The surface this nanobody covers is a β-strand near the target's N-terminus, the helix beside it and the loop that joins them. The target is a putative sigma 54 modulation protein from Ralstonia pickettii.

Target sequence: MAVSLDISFQDVPYSKDIEEAVIQQSNQLDHLSEVIARCRVCVIRGQKPLPERKTINVRIDVMTRHHSHVCGIGSDANAGVALRDAFAHVVRLLDGTALPGSEPAAALTRFG

Starting nanobody: EVQLQASGGGLVQPGGSLRLSCAASGIDTLLYRMSWYRQAPGKQREVVATIVRDHITTYQDSVEGRFTISRDMAKNTVYLQMNSLKPEDTAVYFCNAENLEDPRLNYWGQGTQVTVSS

Predicted starting complex, target first:
């Protein structure tokens, strides 16, 4: 995969295991490498007071080669699930804008 | 036989820039998670930035936007470009290599001192 990937830990201690999970899950973007210019993954502590919410929030910001921006999100107690959900969200947003000879613009309009 | 030669440290005023280099021999850095760590007096050693392969980077929150990790594959060397330096960045900086498939293959360079003071 040739997509540039920048990972940030915000209010979460650095974790090699999470970094590796981000790298593995980023394979979901392989088919979009021609569309994506930059990808930034932020791993963020859940906003509710601990210990009642032990969630990890993941935000993925993608800048496309046409200078548009999409943001995928995921949240779960399991960082791997949060990551998978966030990447899947990005894929859905980009597939709706990037893929077809006939654009699925209706899907994006309904979303937003 | 594995050596990580860290260099480029020094004394610099706040707002200044330095570029650290970690020249590796005995390993191919592409097969390793290459990292810069720093340790300030009386504090625990902490990760600053990592690079995996040539395009996957991770930064500590406090340095993001100011520091850039990069690799020169031809020279088997990893760099840390440090801009907008602050007194809080004062520390000994260490280069680390950890094998992506076997974390027991883990090597440290000698530290290089970075001092940011007016």
């Amino acid at each position: 995969m040739a997509v540039s990937l920048d990972i940030s830990f915000q209010d979460v201690p650095y974790s090699k295991d999470i970094e590796e999970a981000v790298i593995q899950q980023s394979n979901q973007l392989d088919h979009l490498s021609e569309v994506i210019a930059r990808c930034r993954v932020c791993v963020i502590r859940g906003q509710k007071p601990l210990p009642e919410r032990k969630t990890i929030n993941v935000r993925i910001d993608v800048m496309t080669r046409h200078h548009s921006h999409v943001c995928g999100i995921g949240s779960d107690a399991n960082a791997g699930v949060a990551l998978r959900d966030a990447f899947a969200h990005v894929v859905r947003l980009l597939d709706g804008t990037a893929l077809p000879g006939s654009e699925p613009a209706a899907a994006l309009t309904r979303f937003g | 036989e594995v050596q990580l030669q860290a260099s480029g440290g020094g004394l610099v005023q706040p707002g200044g820039s330095l570029r650290l280099s970690c020249a590796a021999s005995g390993i191919d850095t592409l097969l390793y998670r290459m990292s810069w760590y720093r340790q300030a007096p009386g504090k625990q050693r902490e990760v600053v930035a990592t690079i995996v392969r040539d395009h996957i980077t991770t930064y500590q929150d406090s340095v993001e936007g100011r520091f850039t990790i990069s690799r020169d594959m031809a020279k088997n060397t990893v760099y840390l470009q440090m801009n907008s330096l602050k007194p809080e960045d004062t520390a000994v900086y260490f280069c680390n290599a950890e094998n992506l498939e076997d974390p027991r293959l883990n090597y440290w360079g000698q530290g290089t001192q970075v001092t940011v003071s007016s």

All structures here are computed, and whether a swap raises or lowers binding is a prediction that no measurement has confirmed. Residues are numbered sequentially along each chain, with no antibody scheme.

In the starting model, binder CDR2 residues H55, T57 and Y59 pair through their backbone with target L5 and I7. Binder I56 rests against target L5 and I23, while binder T50 and T58 touch target Y14 and hydrogen bond to E19. Salt bridges link binder R33 to target E19 and E20, binder E98 to target K16, and binder E64 to target R40. Each variant is compared with the parent sequence, meaning the best design up to that point.

H55Y+P103Q comes out behind in the prediction. In the parent sequence, CDR2 H55 lies against target A2 and pairs with the L5 backbone, while CDR3 P103 only grazes target K16. The variant cannot be placed reliably on the target, so neither the larger ring nor the loss of proline can be singled out.

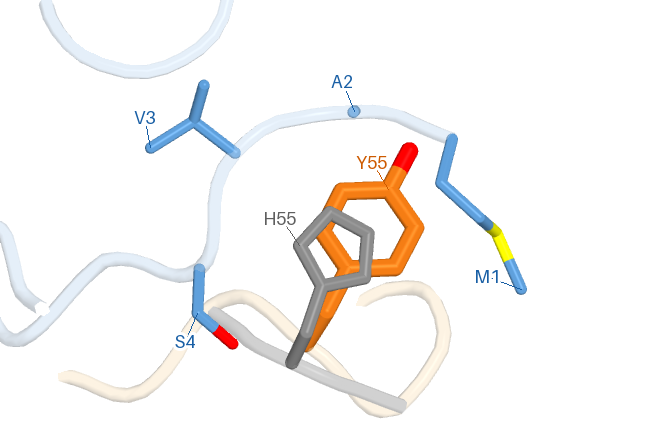
H55Y is shown beside target M1 to S4, with the old side chain gray, the new one orange and target residues blue. The close-ups each come from a single predicted structure, whose polar contacts are dashed; a bond that most other predictions lack is treated as absent in the text.

T29S+R53L also falls behind. Binder T29 in CDR1 has no lasting contact, and R53 in CDR2 just brushes target I23. Leucine might seem a suitable neighbor for isoleucine, but no dependable complex emerges, and these sparse contacts do not explain why.

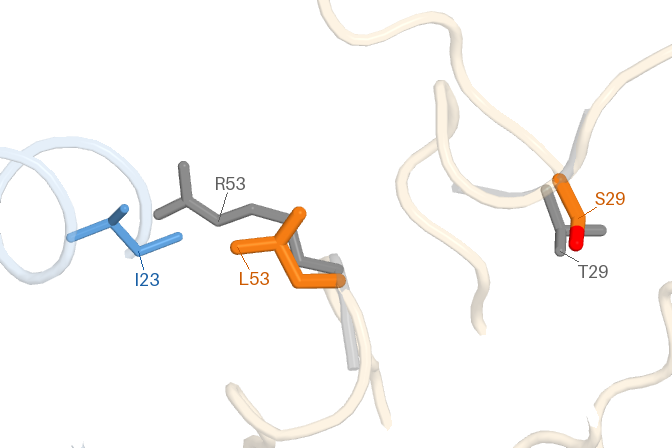
T29S+R53L is overlaid on the parent pose, with target I23 drawn.

P103F, made alone, leaves the design behind the parent sequence. The proline's faint contact with target K16 gives way to an uncertain binding mode. Proline restricts the backbone, so it may help shape CDR3, or the phenyl ring may be hard to accommodate.

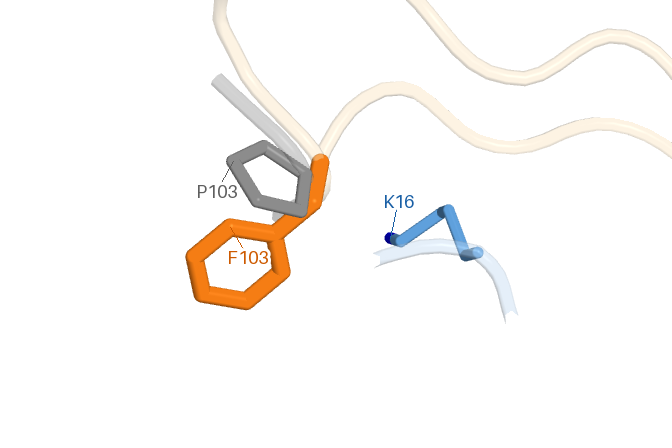
P103F is shown near target K16.

The prediction puts V52W+P103E behind. Binder V52 in CDR2 sits against I23 on the target helix, and the variant has no trustworthy placement. Tryptophan could crowd the helix, but the CDR3 proline is removed again, so the cause stays open.

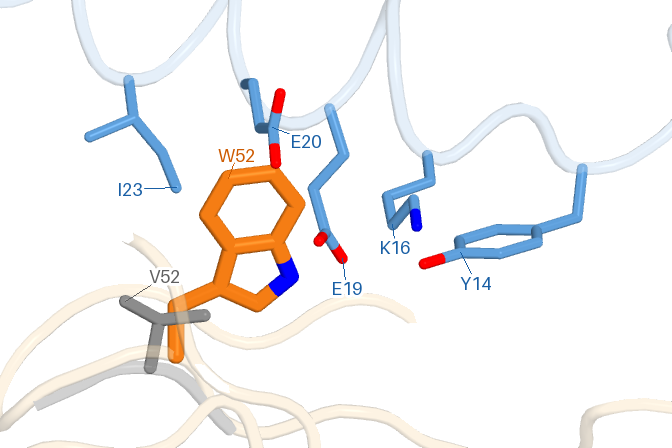
V52W is overlaid on the parent pose among target Y14, K16, E19, E20 and I23.

T50Y+Y59W comes out behind as well. Both swaps enlarge CDR2 residues: T50 touches target Y14 and hydrogen bonds to E19, and Y59 leans on target D6 while pairing with the I7 backbone. The model no longer settles on a complex, perhaps because of added bulk at either position.

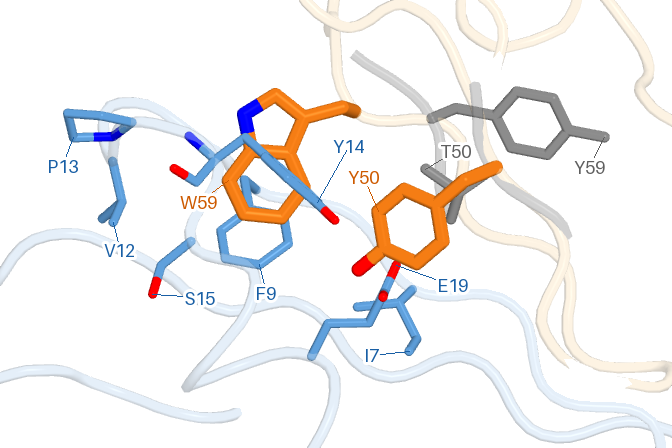
T50Y+Y59W is laid onto the parent pose near target I7, F9, Y14 and E19.

H55N finishes about level and is not kept. Asparagine preserves the backbone bond to target L5, and trades histidine's contact with A2 for contact with S4 and a hydrogen bond to the V3 backbone. This end of the strand appears to accept either polar side chain.

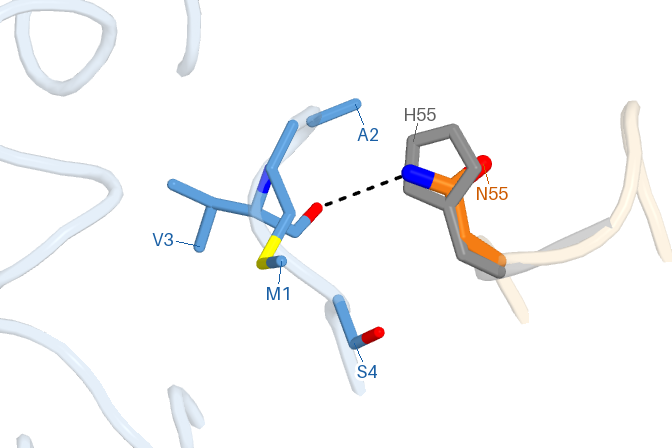
H55N is shown beside target M1, A2, V3 and S4.

With T57I, the design drops behind in the prediction. Binder T57 pairs with target L5 and I7 through its backbone, which isoleucine could in principle do too, yet the variant's placement is unreliable. Both residues are β-branched, so the likelier problem is the exchange of a hydroxyl for a larger, nonpolar group near target D6.

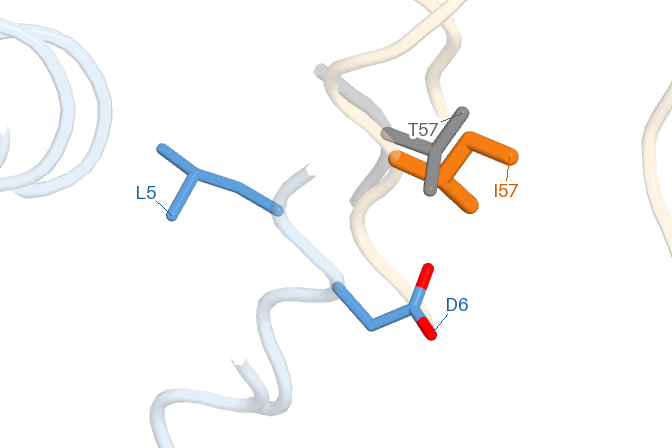
T57I is shown with target L5 and D6.

T57R comes out ahead in the prediction and becomes the parent sequence. Arginine keeps the backbone pairing with target L5 and I7, and adds a hydrogen bond to S4 and a salt bridge to D6. Target D6 also loses its contact with binder Y59 and its unfavorable closeness to binder E64. A long, positive side chain plausibly suits this acidic spot on the strand.

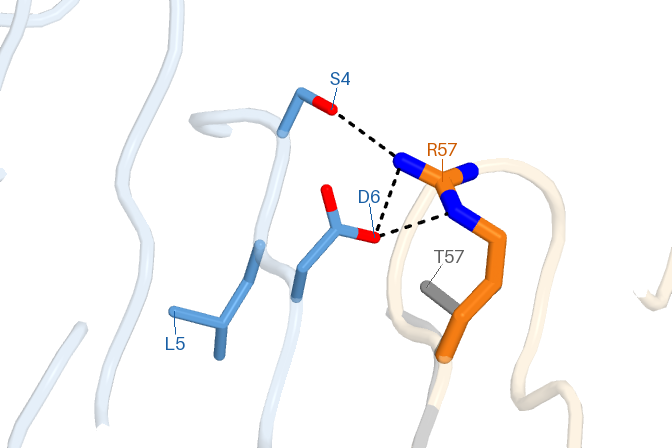
T57R is shown with target S4, L5 and D6.

T29A+Y59R moves ahead, and both swaps are carried forward. Binder position 29 has no stable contact before or after. At 59, backbone pairing that involved only target I7 now extends to F9. Elsewhere, binder E98 settles against target K16, binder D61 is no longer close to the like-charged target D11, and binder R57 loses its bond to target S4. Longer strand pairing is a reasonable explanation, although neither swap is tested alone.

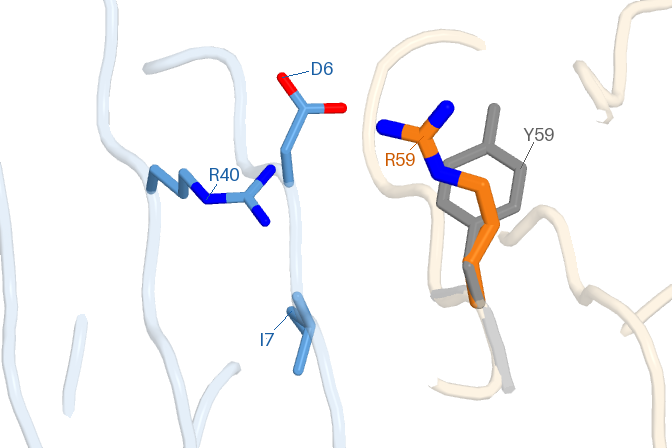
Y59R is shown with target D6, I7 and R40.

H55L+I56L lands far behind. Binder L55 retains the backbone bond to target L5 but loses the contacts histidine now makes with A2 and S4. Binder L56 keeps target L5 and I23 and also reaches I7 and E19, so touching more residues is no guarantee of better predicted binding. The cost may lie in the lost N-terminal contacts or in a differently branched side chain pressing near the charged target E19.

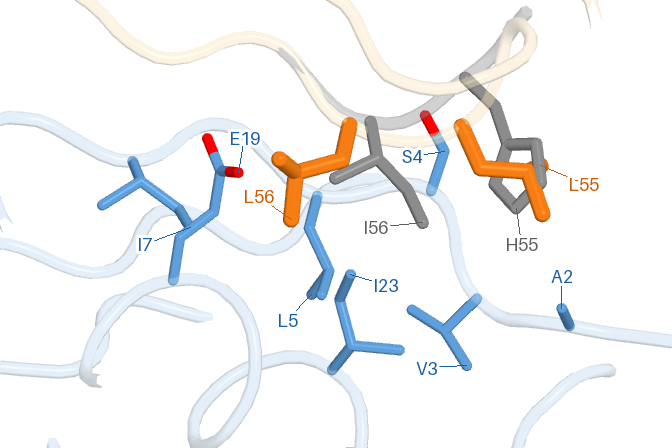
H55L+I56L is shown with target A2 to L5, I7, E19 and I23.

R57K+R59S is roughly even with the parent sequence, which stays unchanged. Binder K57 still pairs with target L5 and I7, and S59 with target I7 and F9. Lysine conserves the charge at 57, while serine shows that the longer pairing at 59 needs no arginine in the model. The earlier gain may therefore owe more to removing tyrosine than to adding a charge.

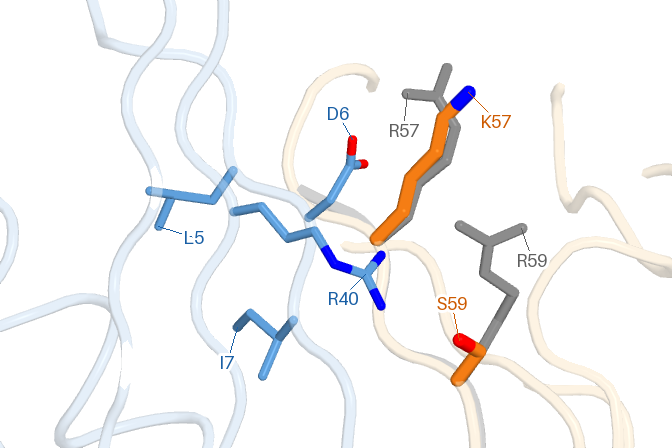
R57K+R59S is shown with target L5, D6, I7 and R40.

For R33I+R57L, the prediction is far behind. Binder R33 in CDR1 lies along target K16 and forms salt bridges with E19 and E20, which isoleucine cannot do. Leucine meanwhile puts a nonpolar group back at the strand-pairing position 57. No reliable complex is found, and either lost charge could contribute.

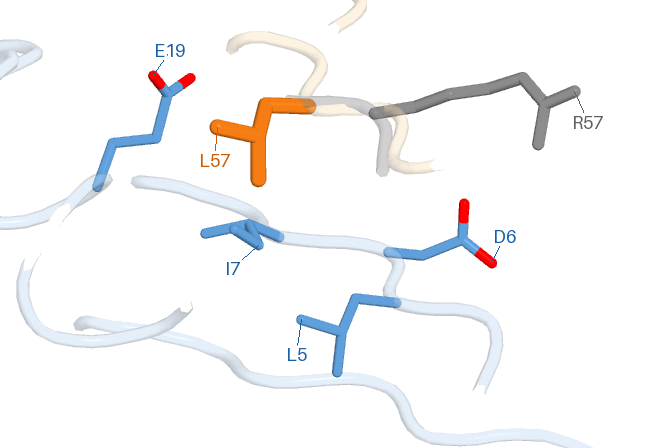
R57L is overlaid on the parent pose near target L5, D6, I7 and E19.

V52I+E98D comes out ahead, and both swaps join the parent sequence. Binder V52 by now only skims target E19, and isoleucine lightly reaches I23 too. In CDR3, the shorter D98 keeps the salt bridge to target K16 without glutamate's additional packing, and binder R33 gains a hydrogen bond to target Y14. A less flexible acid or a slightly fuller fit against the helix might help, but the two cannot be separated here.

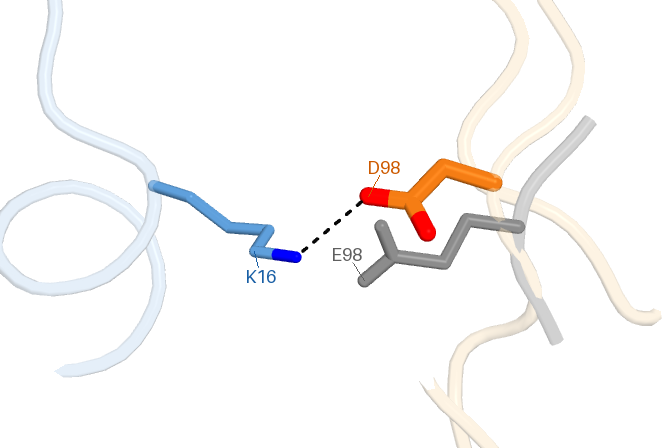
E98D is shown with target K16.

T50Y on its own falls far behind. Threonine fits against target Y14 and offers its hydroxyl to E19, whereas the tyrosine variant has no well-defined placement. Tyrosine carries its hydroxyl much farther from the backbone, on a ring that probably has no room. This swap could thus have been enough to set back T50Y+Y59W.

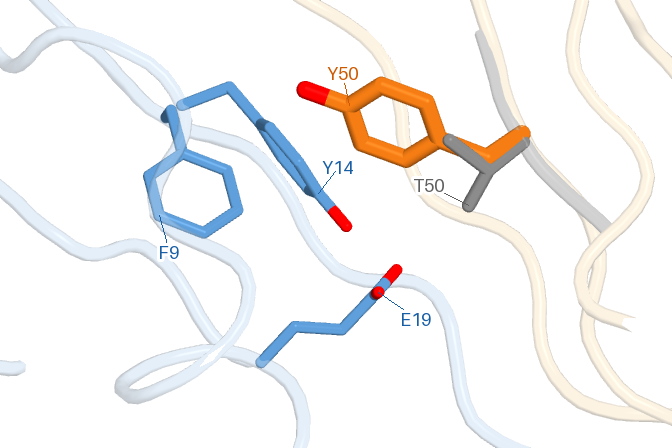
T50Y is shown with target F9, Y14 and E19.

R57D+R59P trails the parent sequence by a wide margin. The two binder arginines supply backbone pairing along target L5, I7 and F9, and the variant yields no credible complex. Proline lacks an amide hydrogen and fits poorly within a strand, while aspartate brings negative charge near target D6. Either could outweigh any relief from removing binder R59's charge beside target R40.

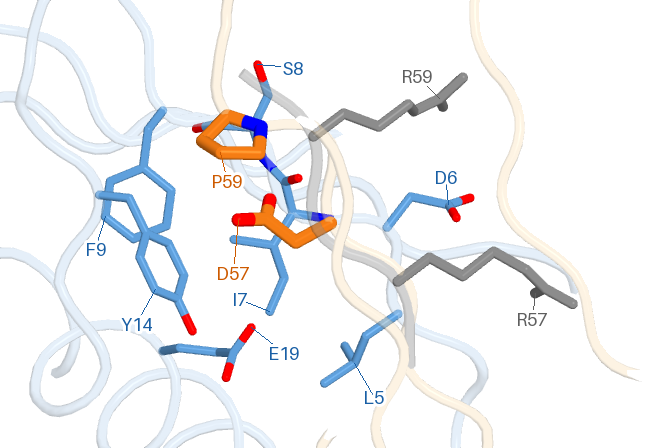
R57D+R59P is laid onto the parent pose along target L5 to F9, with Y14 and E19.

T58N comes out far behind in the prediction. Binder T58 in CDR2 nestles among target I7, F9 and Y14 and hydrogen bonds to E19, tying together strand, loop and helix. With asparagine, the binding mode is unresolved. Asparagine can hydrogen bond but lacks threonine's methyl group and branching, which this largely nonpolar pocket seems to need.

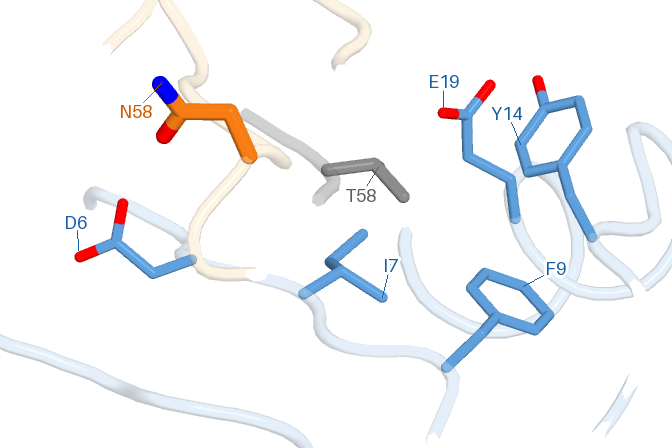
T58N is overlaid on the parent pose among target D6, I7, F9, Y14 and E19.

R53H+D98G ends up far behind. Binder R53 has no persistent contact in the parent sequence, while D98 pairs with target K16. Glycine removes that charge and may loosen CDR3, making it the more obvious suspect for the uncertain placement. However, the other variant that replaces R53 also loses ground, so histidine cannot be cleared.

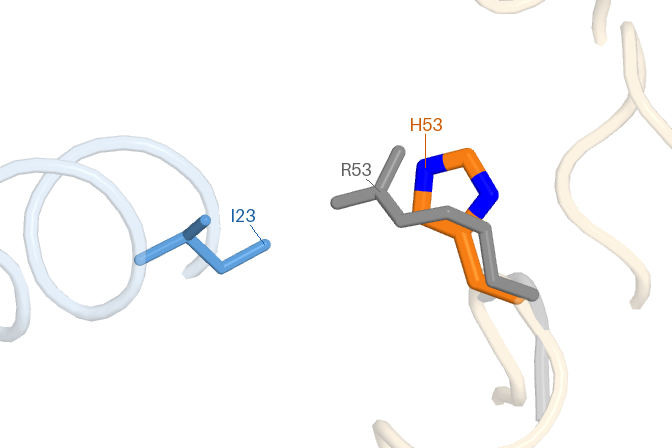
R53H is overlaid on the parent pose near target I23.

The prediction places I56N+D98L far behind. Asparagine puts a polar amide where binder I56 meets the nonpolar target L5 and I23, and leucine removes the acid facing target K16. The variant has no dependable fit, and either chemical mismatch could be responsible.

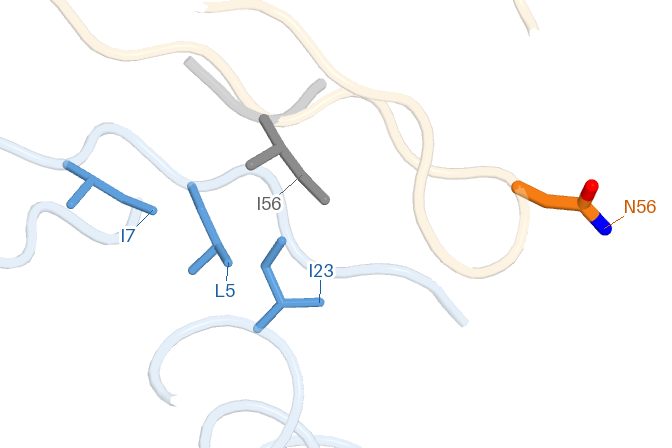
I56N is laid onto the parent pose with target L5, I7 and I23.

I56V comes out about level, so isoleucine stays. Valine touches the same target residues, L5 and I23, despite being one carbon smaller. A β-branched, nonpolar side chain appears sufficient here, with some latitude in size.

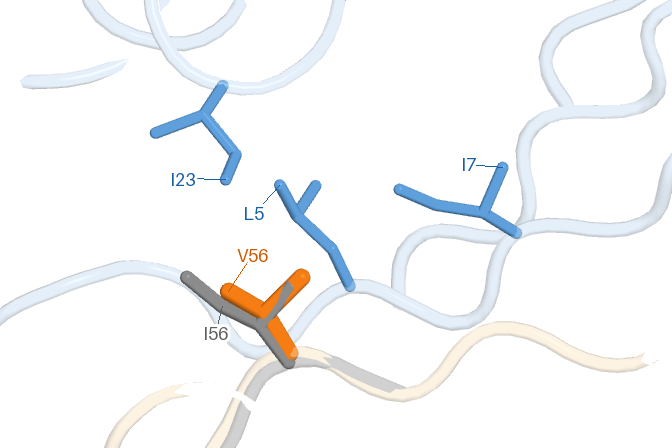
I56V is shown with target L5, I7 and I23.

The best design overall carries T29A+V52I+T57R+Y59R+E98D. It comes out far ahead of the starting nanobody in the prediction, and its interface is modelled with confidence.

Final sequence: EVQLQASGGGLVQPGGSLRLSCAASGIDALLYRMSWYRQAPGKQREVVATIIRDHIRTRQDSVEGRFTISRDMAKNTVYLQMNSLKPEDTAVYFCNADNLEDPRLNYWGQGTQVTVSS

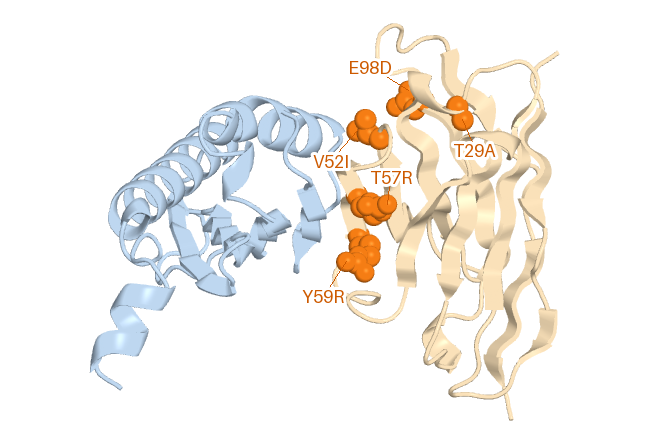
The final complex is shown with the target pale blue, the binder pale orange and the side chains that differ from the start as orange spheres.

The predictions favor a binder that pairs its backbone with the target strand from L5 to F9, using CDR2 positions 55, 57 and 59 and framework D61. Histidine or asparagine serves at 55. Position 57 favors arginine, with lysine apparently comparable, although the salt bridge to target D6 does not persist in later models. Position 59 keeps the longer pairing with arginine or serine.

Between strand and helix, the models favor threonine at binder 50 and 58, each touching target Y14 and bonding to E19, and isoleucine or valine at 56 against target L5 and I23. Around this core, the best design keeps complementary charges: binder R33 for target E19 and E20, binder E64 for target R40, and an acid at binder 98 for target K16. Aspartate at 98 is favored together with isoleucine at 52.

The clearest swaps to avoid, each behind in the prediction when made alone, are T50Y, T58N, T57I and P103F. Paired swaps add less certain warnings against proline in the pairing strand, an acid at 57, a polar residue at 56, leucines at 55 and 56, a large ring at 52, and removal of the charge at 33, 53 or 98.